Biochemist: The target is a DUF3502 domain-containing protein from Clostridia: MSIGCIPQKDLGFSFDMTPVQTEYAQMQAVEQEYFNPITNGLVEYDEAIDEALKKLDEAGIDCFLEEYQKQFNAFYESKNK

The starting antibody Fv, each chain numbered sequentially: VH: QVQLVQSGAEVKKPGSSVKVSCKASGGSINNFIISWVRQAPGQGLEWMGWIFPLFGRTNYAQKFQGRVIITADESSNTAYMELNSLKSEDTAVYYCAKHADFDITSFFLSLGSPLDIWGQGTMVTVSS VL: DIVLTQTPLSLPVSLGDQASISCRSSQSLLLRRVGTKLHWYLQKPGQSPKLLIYKVSNRDSGVPDRFSGSGSGTDFTLKISRVEAEDLGVYFCSQDLGNYLLTFGAGTKLELK

In silico complex, binder last:
């Protein structure tokens, strides 16, 4: 699952969120509406998780991760030439 | 290999504050979720809160809300935990620890991951 | 609030003994698509805790195969097939089911008789 992972050994990489600010705001809204009730114990994880994940997909998490990967690859190439 | 190195032991008076540092190497702190966990003498482990600098997000255990401030400085690759209004029961070893590999979906689910890299601990003694 | 109850709190052993440590959760730690969010840490005397086993039964890198974890849902067990001196210390179970609000068991001290 490489595209979804945050690189842990990437000294000096700093992600610029500007190109995906809208997607990030939408993902935060999904977190508040669909994930916070789960984590606060108001609904059961197994009953609510599929809809929450669907809403996260609709909020643009793939677009966000694509931008993250793009910026990381550019950083990696500049560091390794 | 990621390493976390903490600042040295502190002796504090009740009512004062302490700020413990946690310097990362082998990776950028910006991309880590860093938790702080304390252990009073002869006691178990107590989670205090975490920071994920990439998203500018923090979360604190309810017990510490209002007294703890967790920050990170990307330029020095260092996380900090500040505990205010110290009491004698705050005497403990304070650890920073990095959460293991995760995907971004797990973060939005507010799912944790285990703490795979720990700092060496910082003893904070609060005495009159 | 997820409470983890460890038994025993103290486990005296002789070197070479088999040891078994129990952790019981106040609610199921299983999530579909993710797995069971129960982990074990070992804190040796004078050291930081170290991750030993994650998600019930997966040994962290460098952990000897004499350590094994098992369990389901709410009941979990850590076993050491033959205790060695370097295994002495306090074992903590931990959960991270939701909201990065980690909780720990009270610990089980593995010590010589």
């Amino acid at each position: 699952m490489s595209i979804g992972c945050i690189p842990q050994k990437d000294l000096g990489f700093s992600f610029d969120m500007t190109p995906v600010q809208t997607e990030y705001a939408q993902m935060q809204a999904v977190e508040q509406e669909y994930f916070n009730p789960i984590t606060n114990g108001l609904v059961e994880y197994d009953e609510a998780i599929d809809e929450a994940l669907k809403k996260l997909d609709e909020a643009g998490i793939d677009c966000f991760l694509e931008e993250y990967q793009k910026q990381f690859n550019a950083f990696y190439e500049s560091k390794n030439k | 290999q990621v390493q976390l190195v903490q600042s040295g032991a502190e002796v504090k008076k009740p009512g004062s504050s302490v700020k413990v540092s946690c310097k990362a190497s082998g990776g950028s702190i910006n991309n880590f979720i860093i938790s702080w966990v304390r252990q009073a003498p002869g006691q178990g482990l107590e989670w205090m809160g975490w920071i994920f600098p990439l998203f500018g997000r923090t979360n604190y255990a309810q017990k510490f809300q209002g007294r703890v401030i967790i920050t990170a400085d990307e330029s020095s690759n260092t996380a900090y935990m500040e505990l205010n209004s110290l009491k004698s029961e705050d005497t403990a070893v304070y650890y920073c620890a990095k959460h293991a590999d995760f995907d971004i979906t797990s973060f939005f689910l507010s799912l944790g991951s285990p703490l795979d890299i720990w700092g060496q601990g910082t003893m904070v003694t609060v005495s009159s | 609030d997820i409470v983890l109850t460890q038994t025993p709190l103290s486990l005296p052993v002789s070197l070479g003994d088999q040891a078994s440590i129990s952790c019981r959760s106040s609610q199921s730690l299983l999530l579909r698509r993710v797995g069971t969010k129960l982990h074990w840490y070992l804190q040796k005397p004078g050291q930081s805790p170290k991750l030993l086993i994650y998600k019930v039964s997966n040994r962290d890198s460098g952990v000897p195969d004499r350590f094994s974890g098992s369990g389901s849902g709410t009941d979990f067990t850590l076993k050491i097939s033959r205790v060695e001196a370097e295994d002495l210390g306090v074992y903590f179970c931990s959960q991270d089911l939701g909201n990065y609000l980690l909780t720990f068991g009270a610990g089980t001290k593995l010590e010589l008789k």

Structural biologist: Every structure and outcome here comes from computational prediction, not from an assay.

Biochemist: Light leucine 97 grazes target Tyr45. Does mutating it to glutamine sacrifice binding strength?

Structural biologist: No, predicted strength improves, making this the template. Gln97 has no steady target contact and the binder shifts, so the benefit may be indirect.

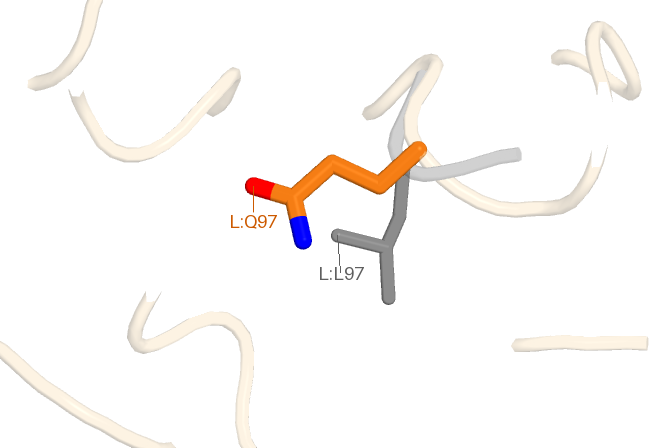
Light leucine 97 to glutamine, old side chain gray and new orange, with no target residue (blue elsewhere) near enough to draw. Each close-up shows one of several predicted models, with close polar atoms joined by dashes; a bond that most other predictions lack is treated as absent in the text.

Biochemist: Heavy glycine 27 to valine and light glycine 98 to proline replace residues without steady contacts. Harmful or helpful?

Structural biologist: Helpful, in the prediction, and both carry forward. In a shifted pose, Pro98 rests against target Thr39 and Tyr45, while Val27 brushes target Asp10 and Leu11. Replacing flexible glycines may also steady the loops.

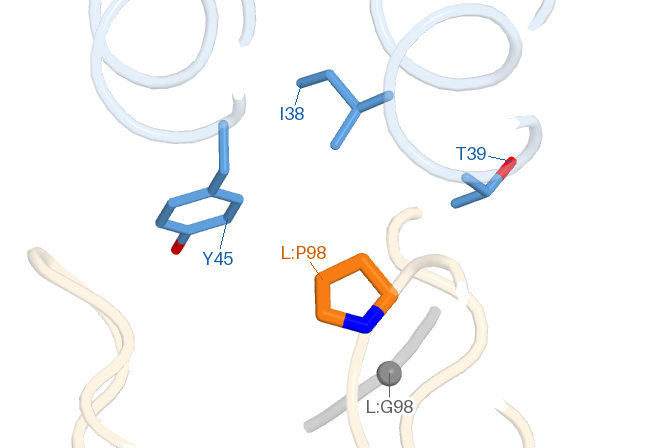
Light glycine 98 to proline, with target Ile38, Thr39 and Tyr45.

Biochemist: Take heavy aspartate 103 to asparagine, heavy phenylalanine 108 to histidine and light asparagine 99 to tyrosine. Asp103 grazes target Ser2, Phe108 lies against target Met27, Glu31, Phe35 and Leu56, and Asn99 meets target Thr39. Do they compromise binding relative to the template?

Structural biologist: Yes, severely, by prediction. No reliable pose emerges. Polar histidine may suit that largely greasy patch poorly, but any of the three could be responsible.

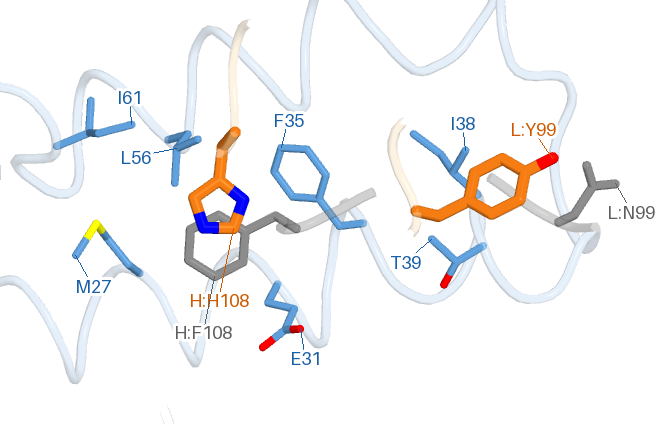
Heavy phenylalanine 108 to histidine and light asparagine 99 to tyrosine, overlaid on the template's pose, with target Met27, Phe35 and Thr39.

Biochemist: Heavy valine 27 and light proline 98 revert to glycine, alongside heavy serine 110 to glycine. Val27 brushes target Asp10 and Leu11, Pro98 contacts target Thr39 and Tyr45, and Ser110 skims Thr39. Is strength sacrificed?

Structural biologist: Yes, predicted strength falls. The pose moves and position 98 loses its contacts, consistent with proline's packing being useful, though three glycines could also loosen the loops.

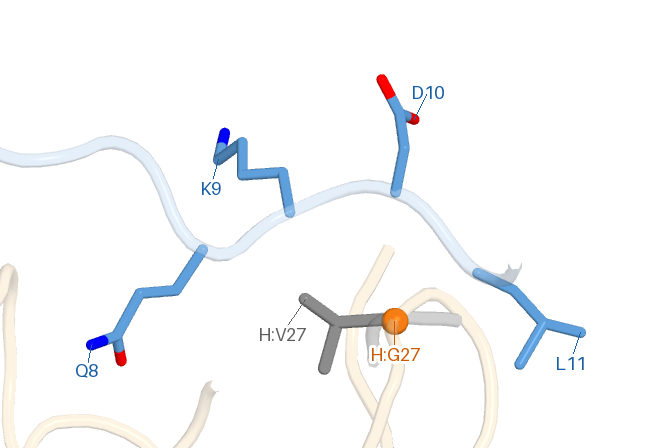
Heavy valine 27 to glycine, with target Asp10 and Leu11.

Biochemist: Heavy phenylalanine 108 to isoleucine alters the residue on target Met27 and Phe35, while light valine 34 to glutamate alters one grazing target Tyr45. Harmful or helpful?

Structural biologist: Very harmful, computationally, with no dependable pose. Isoleucine may cover the patch less well than a ring, or the added charge may be unwelcome.

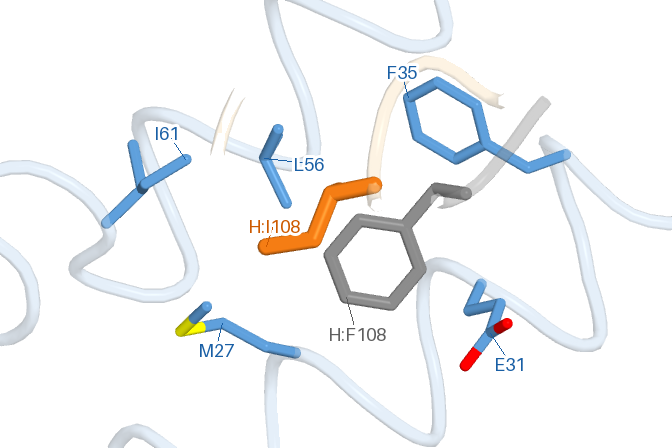
Heavy phenylalanine 108 to isoleucine, with target Met27, Phe35 and Leu56.

Biochemist: Light leucine 31 contacts target Tyr45. Light arginine 33 lies along target Ile49 and Leu53 and salt-bridges Asp50. Do leucine 31 to tyrosine and arginine 33 to tryptophan compromise binding?

Structural biologist: Yes, predicted binding drops sharply, and the placement becomes uncertain. Tryptophan cannot form that salt bridge, and two bulky rings may crowd the helix.

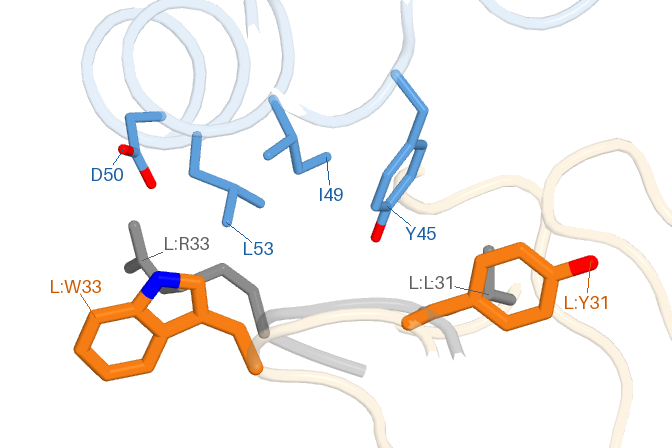
Light leucine 31 to tyrosine and arginine 33 to tryptophan, overlaid on the template's pose, with target Tyr45 and Asp50.

Biochemist: Heavy valine 27 brushes target Asp10 and Leu11, and heavy aspartate 103 brushes target Ser2. Does changing them to arginine and serine, respectively, sacrifice strength?

Structural biologist: Yes, modelled strength declines. Arg27 salt-bridges target Asp10 and Ser103 meets target Gly4, but heavy Leu109 loses target Ile38. Perhaps new loop contacts cannot offset lost hydrophobic packing.

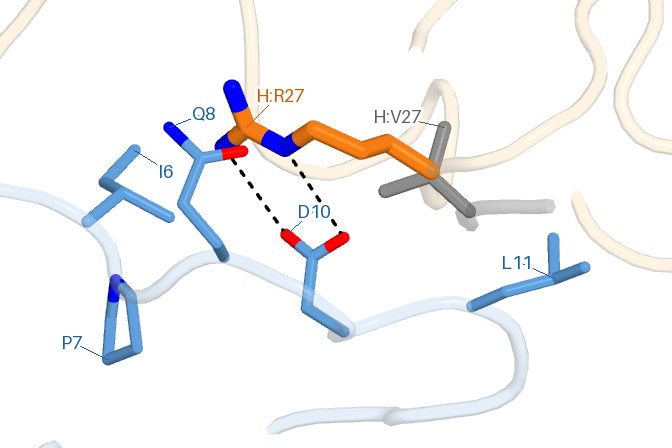
Heavy valine 27 to arginine, with target Gln8 and Asp10.

Biochemist: Now heavy phenylalanine 108 to isoleucine comes with light asparagine 99 to arginine. The originals contact target Met27 and Phe35, and target Thr39, respectively. Harmful or helpful?

Structural biologist: Predicted to be very harmful, without a trustworthy pose. Isoleucine 108 is shared by two such variants, which casts suspicion on it, though it never appears alone.

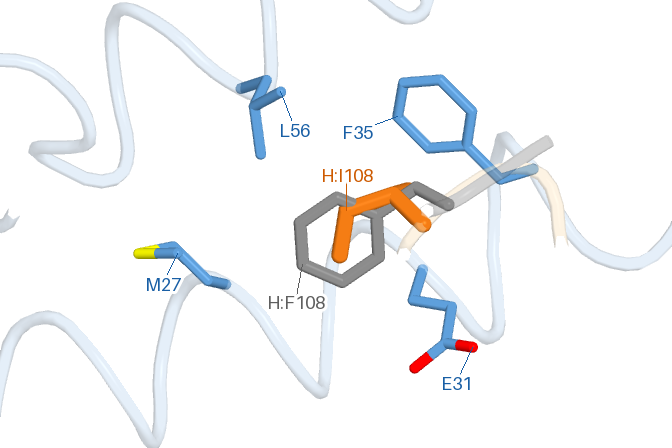
Heavy phenylalanine 108 to isoleucine, with target Met27, Glu31 and Phe35.

Biochemist: Consider heavy asparagine 31 to isoleucine, phenylalanine 55 to tyrosine and leucine 109 to lysine. On the target, Asn31 skims Ile3, Phe13 and Tyr68; Phe55 contacts Tyr24 and Phe64; Leu109 nestles among Phe35, Ile38, Tyr45 and Ile49. Is binding compromised?

Structural biologist: Yes, the prediction is weaker. Ile31 meets target Tyr68, Tyr55 moves toward target Met27 and Gln28, and Lys109 gives up leucine's packing, reaching target Leu53. The pose shifts, and light Arg32 loses its salt bridge to target Asp50. Lysine's charge probably suits that hydrophobic pocket poorly.

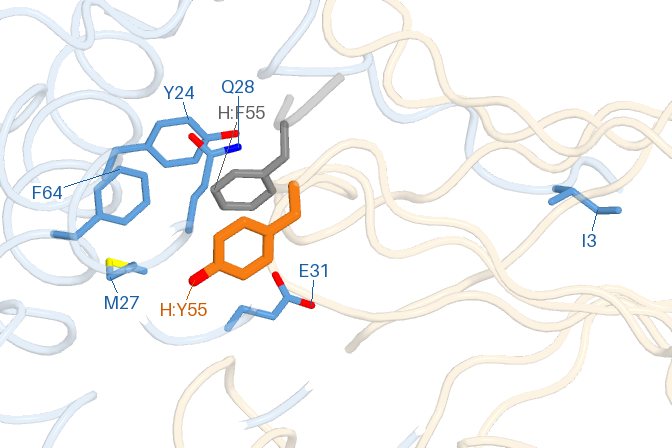
Heavy phenylalanine 55 to tyrosine, with target Tyr24, Met27 and Gln28.

Biochemist: Heavy threonine 105 touches target Leu53, and light asparagine 99 touches target Thr39. Do threonine 105 to isoleucine and asparagine 99 to glycine sacrifice strength?

Structural biologist: No, computed strength improves, and this becomes the template. Ile105 keeps Leu53, plausibly a better hydrophobic match, while Gly99 only skims Thr39. Either could account for the gain.

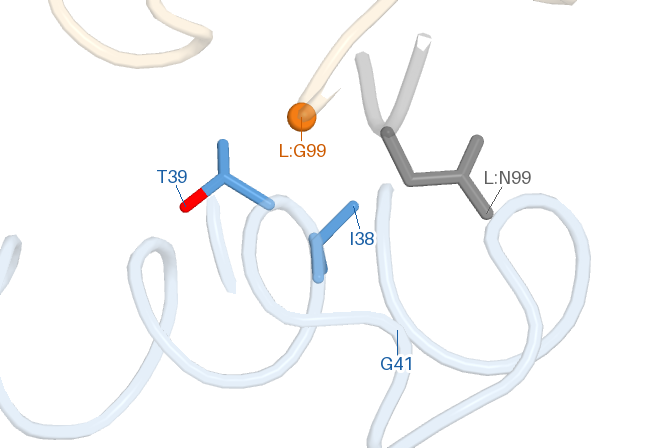
Light asparagine 99 to glycine, with target Ile38 and Thr39.

Biochemist: Heavy asparagine 31 now hydrogen-bonds to target Asp10. Is mutating it to lysine harmful or helpful?

Structural biologist: Neither, as predicted, so the template stays. Lys31 hydrogen-bonds with target Gln8 and Phe13 instead, while heavy Leu54 loses target Phe15. The changes may cancel.

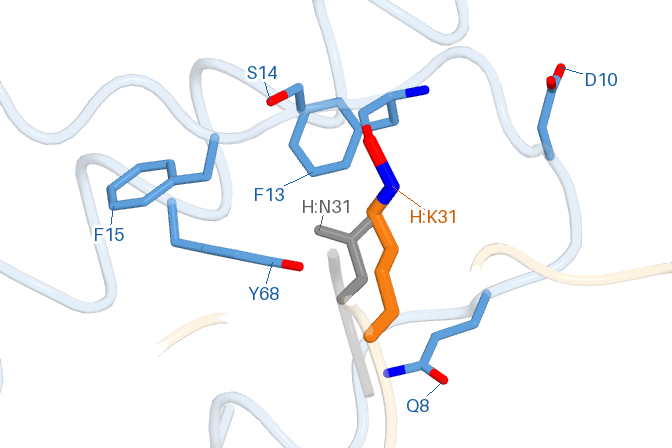
Heavy asparagine 31 to lysine, with target Gln8, Asp10 and Phe13.

Biochemist: What about heavy alanine 100 to phenylalanine, serine 106 to glutamate and phenylalanine 108 to tyrosine? Only Phe108 has steady contacts, with target Met27, Glu31, Phe35 and Leu56. Is binding compromised?

Structural biologist: No, it's a predicted improvement, and all three carry forward. Tyr108 keeps those partners, presumably because the ring survives. Phe100 and Glu106 lack steady contacts but might reshape the loop, since heavy Ile104 gains target Met27. Heavy Asn31 loses its hydrogen bond.

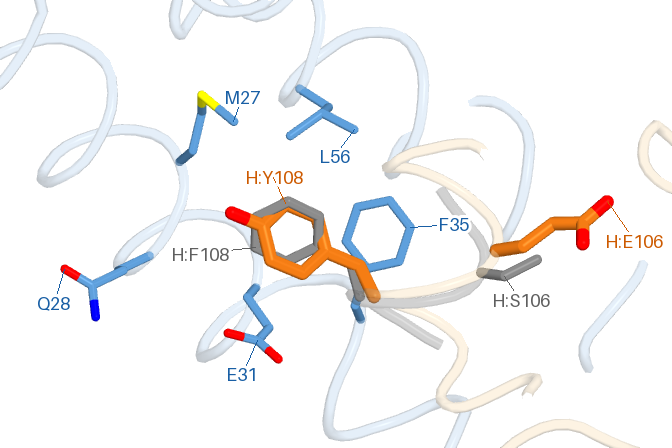
Heavy phenylalanine 108 to tyrosine and serine 106 to glutamate, with target Met27, Glu31 and Phe35.

Biochemist: Light valine 34 grazes target Tyr45, and light leucine 101 has no steady contact. Do valine 34 to alanine and leucine 101 to isoleucine sacrifice strength?

Structural biologist: Yes, a great deal of predicted strength. Their own contacts hardly change and don't explain it. Heavy Asp101 and Ile104 lose target Cys5 and Met27, respectively, suggesting an indirect effect.

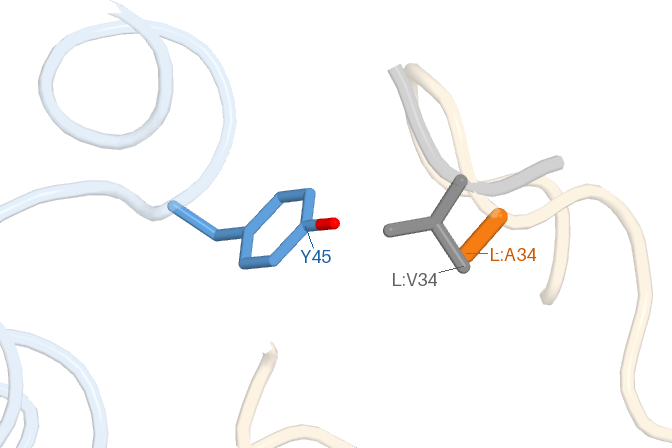
Light valine 34 to alanine, with target Tyr45.

Biochemist: Heavy phenylalanine 32, without steady contacts, becomes leucine, and light valine 34, grazing target Tyr45, becomes methionine. Harmful or helpful?

Structural biologist: Strongly harmful in the model. Leu32 brushes target Gln8 and Met34 presses against Tyr45, but light Arg32 loses its salt bridge to target Asp46. Val34 may support its loop, though every replacement comes with another mutation.

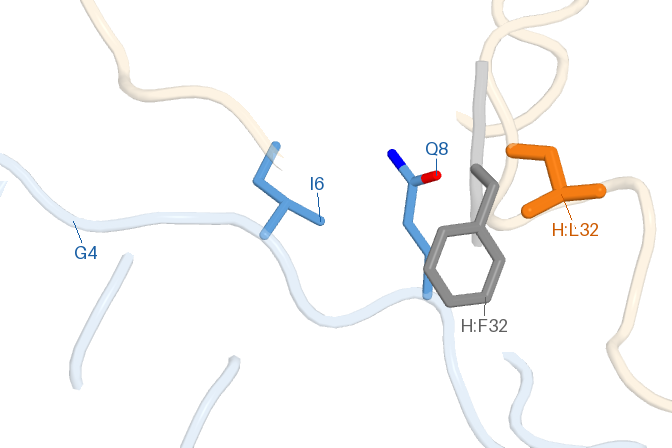
Heavy phenylalanine 32 to leucine, with target Ile6 and Gln8.

Biochemist: Heavy leucine 54 contacts target Phe15, and light leucine 30 has no steady partner. Do leucine 54 to phenylalanine and leucine 30 to asparagine compromise binding?

Structural biologist: No, predicted binding improves, and both are kept. Phe54 spans target Phe15 and Tyr68, while heavy Phe55 loses target Met17 and Phe64. Aromatic packing may explain the gain, though Asn30, still without steady contacts, could contribute.

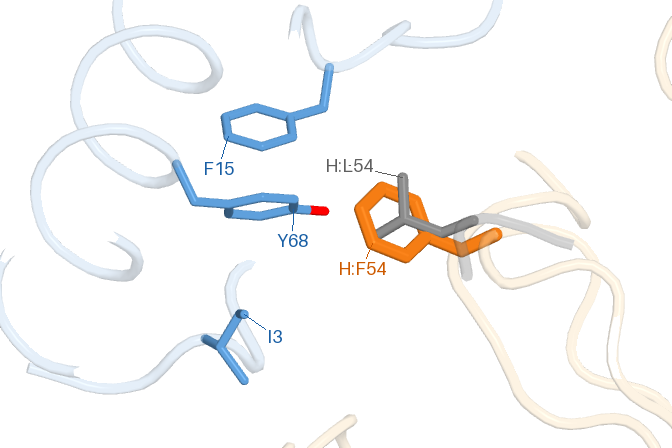
Heavy leucine 54 to phenylalanine, with target Phe15 and Tyr68.

Biochemist: Which design is best overall?

Structural biologist: That one, predicted to bind far better than the start: VH: QVQLVQSGAEVKKPGSSVKVSCKASGVSINNFIISWVRQAPGQGLEWMGWIFPFFGRTNYAQKFQGRVIITADESSNTAYMELNSLKSEDTAVYYCAKHFDFDIIEFYLSLGSPLDIWGQGTMVTVSS VL: DIVLTQTPLSLPVSLGDQASISCRSSQSLNLRRVGTKLHWYLQKPGQSPKLLIYKVSNRDSGVPDRFSGSGSGTDFTLKISRVEAEDLGVYFCSQDQPGYLLTFGAGTKLELK

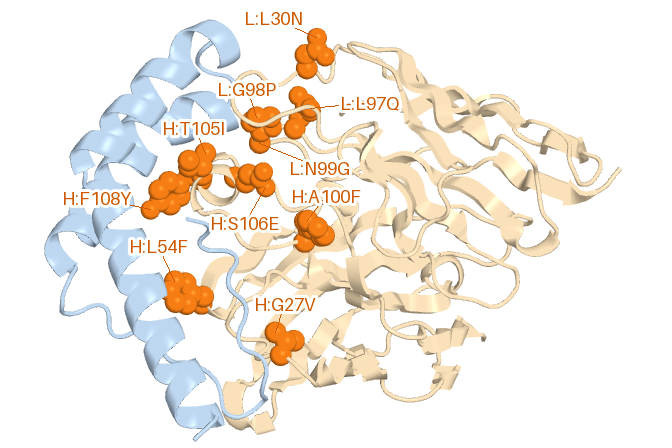
The final complex, target pale blue and binder pale orange, with side chains differing from the start as orange spheres.

Biochemist: What does this target want from a binder?

Structural biologist: The predictions favor a hydrophobic heavy CDR3 against its helices: isoleucines at 104 and 105 near target Ile61, tyrosine or phenylalanine at 108 on target Met27, Phe35 and Leu56, and leucine at 109 among target Phe35, Ile38, Tyr45 and Ile49. Heavy Phe54 and Phe55 meet target aromatics Phe15, Tyr68 and Tyr24, and light Leu31 and Pro98 cover target Tyr45. Arginines answer the target's acids: heavy 57 for Glu31, light 32 and 33 for Asp46 and Asp50.

They disfavor histidine or isoleucine at heavy 108, lysine at heavy 109, bulky rings at light 31 and 33, and replacing light Val34, although each warning rests on combined mutations.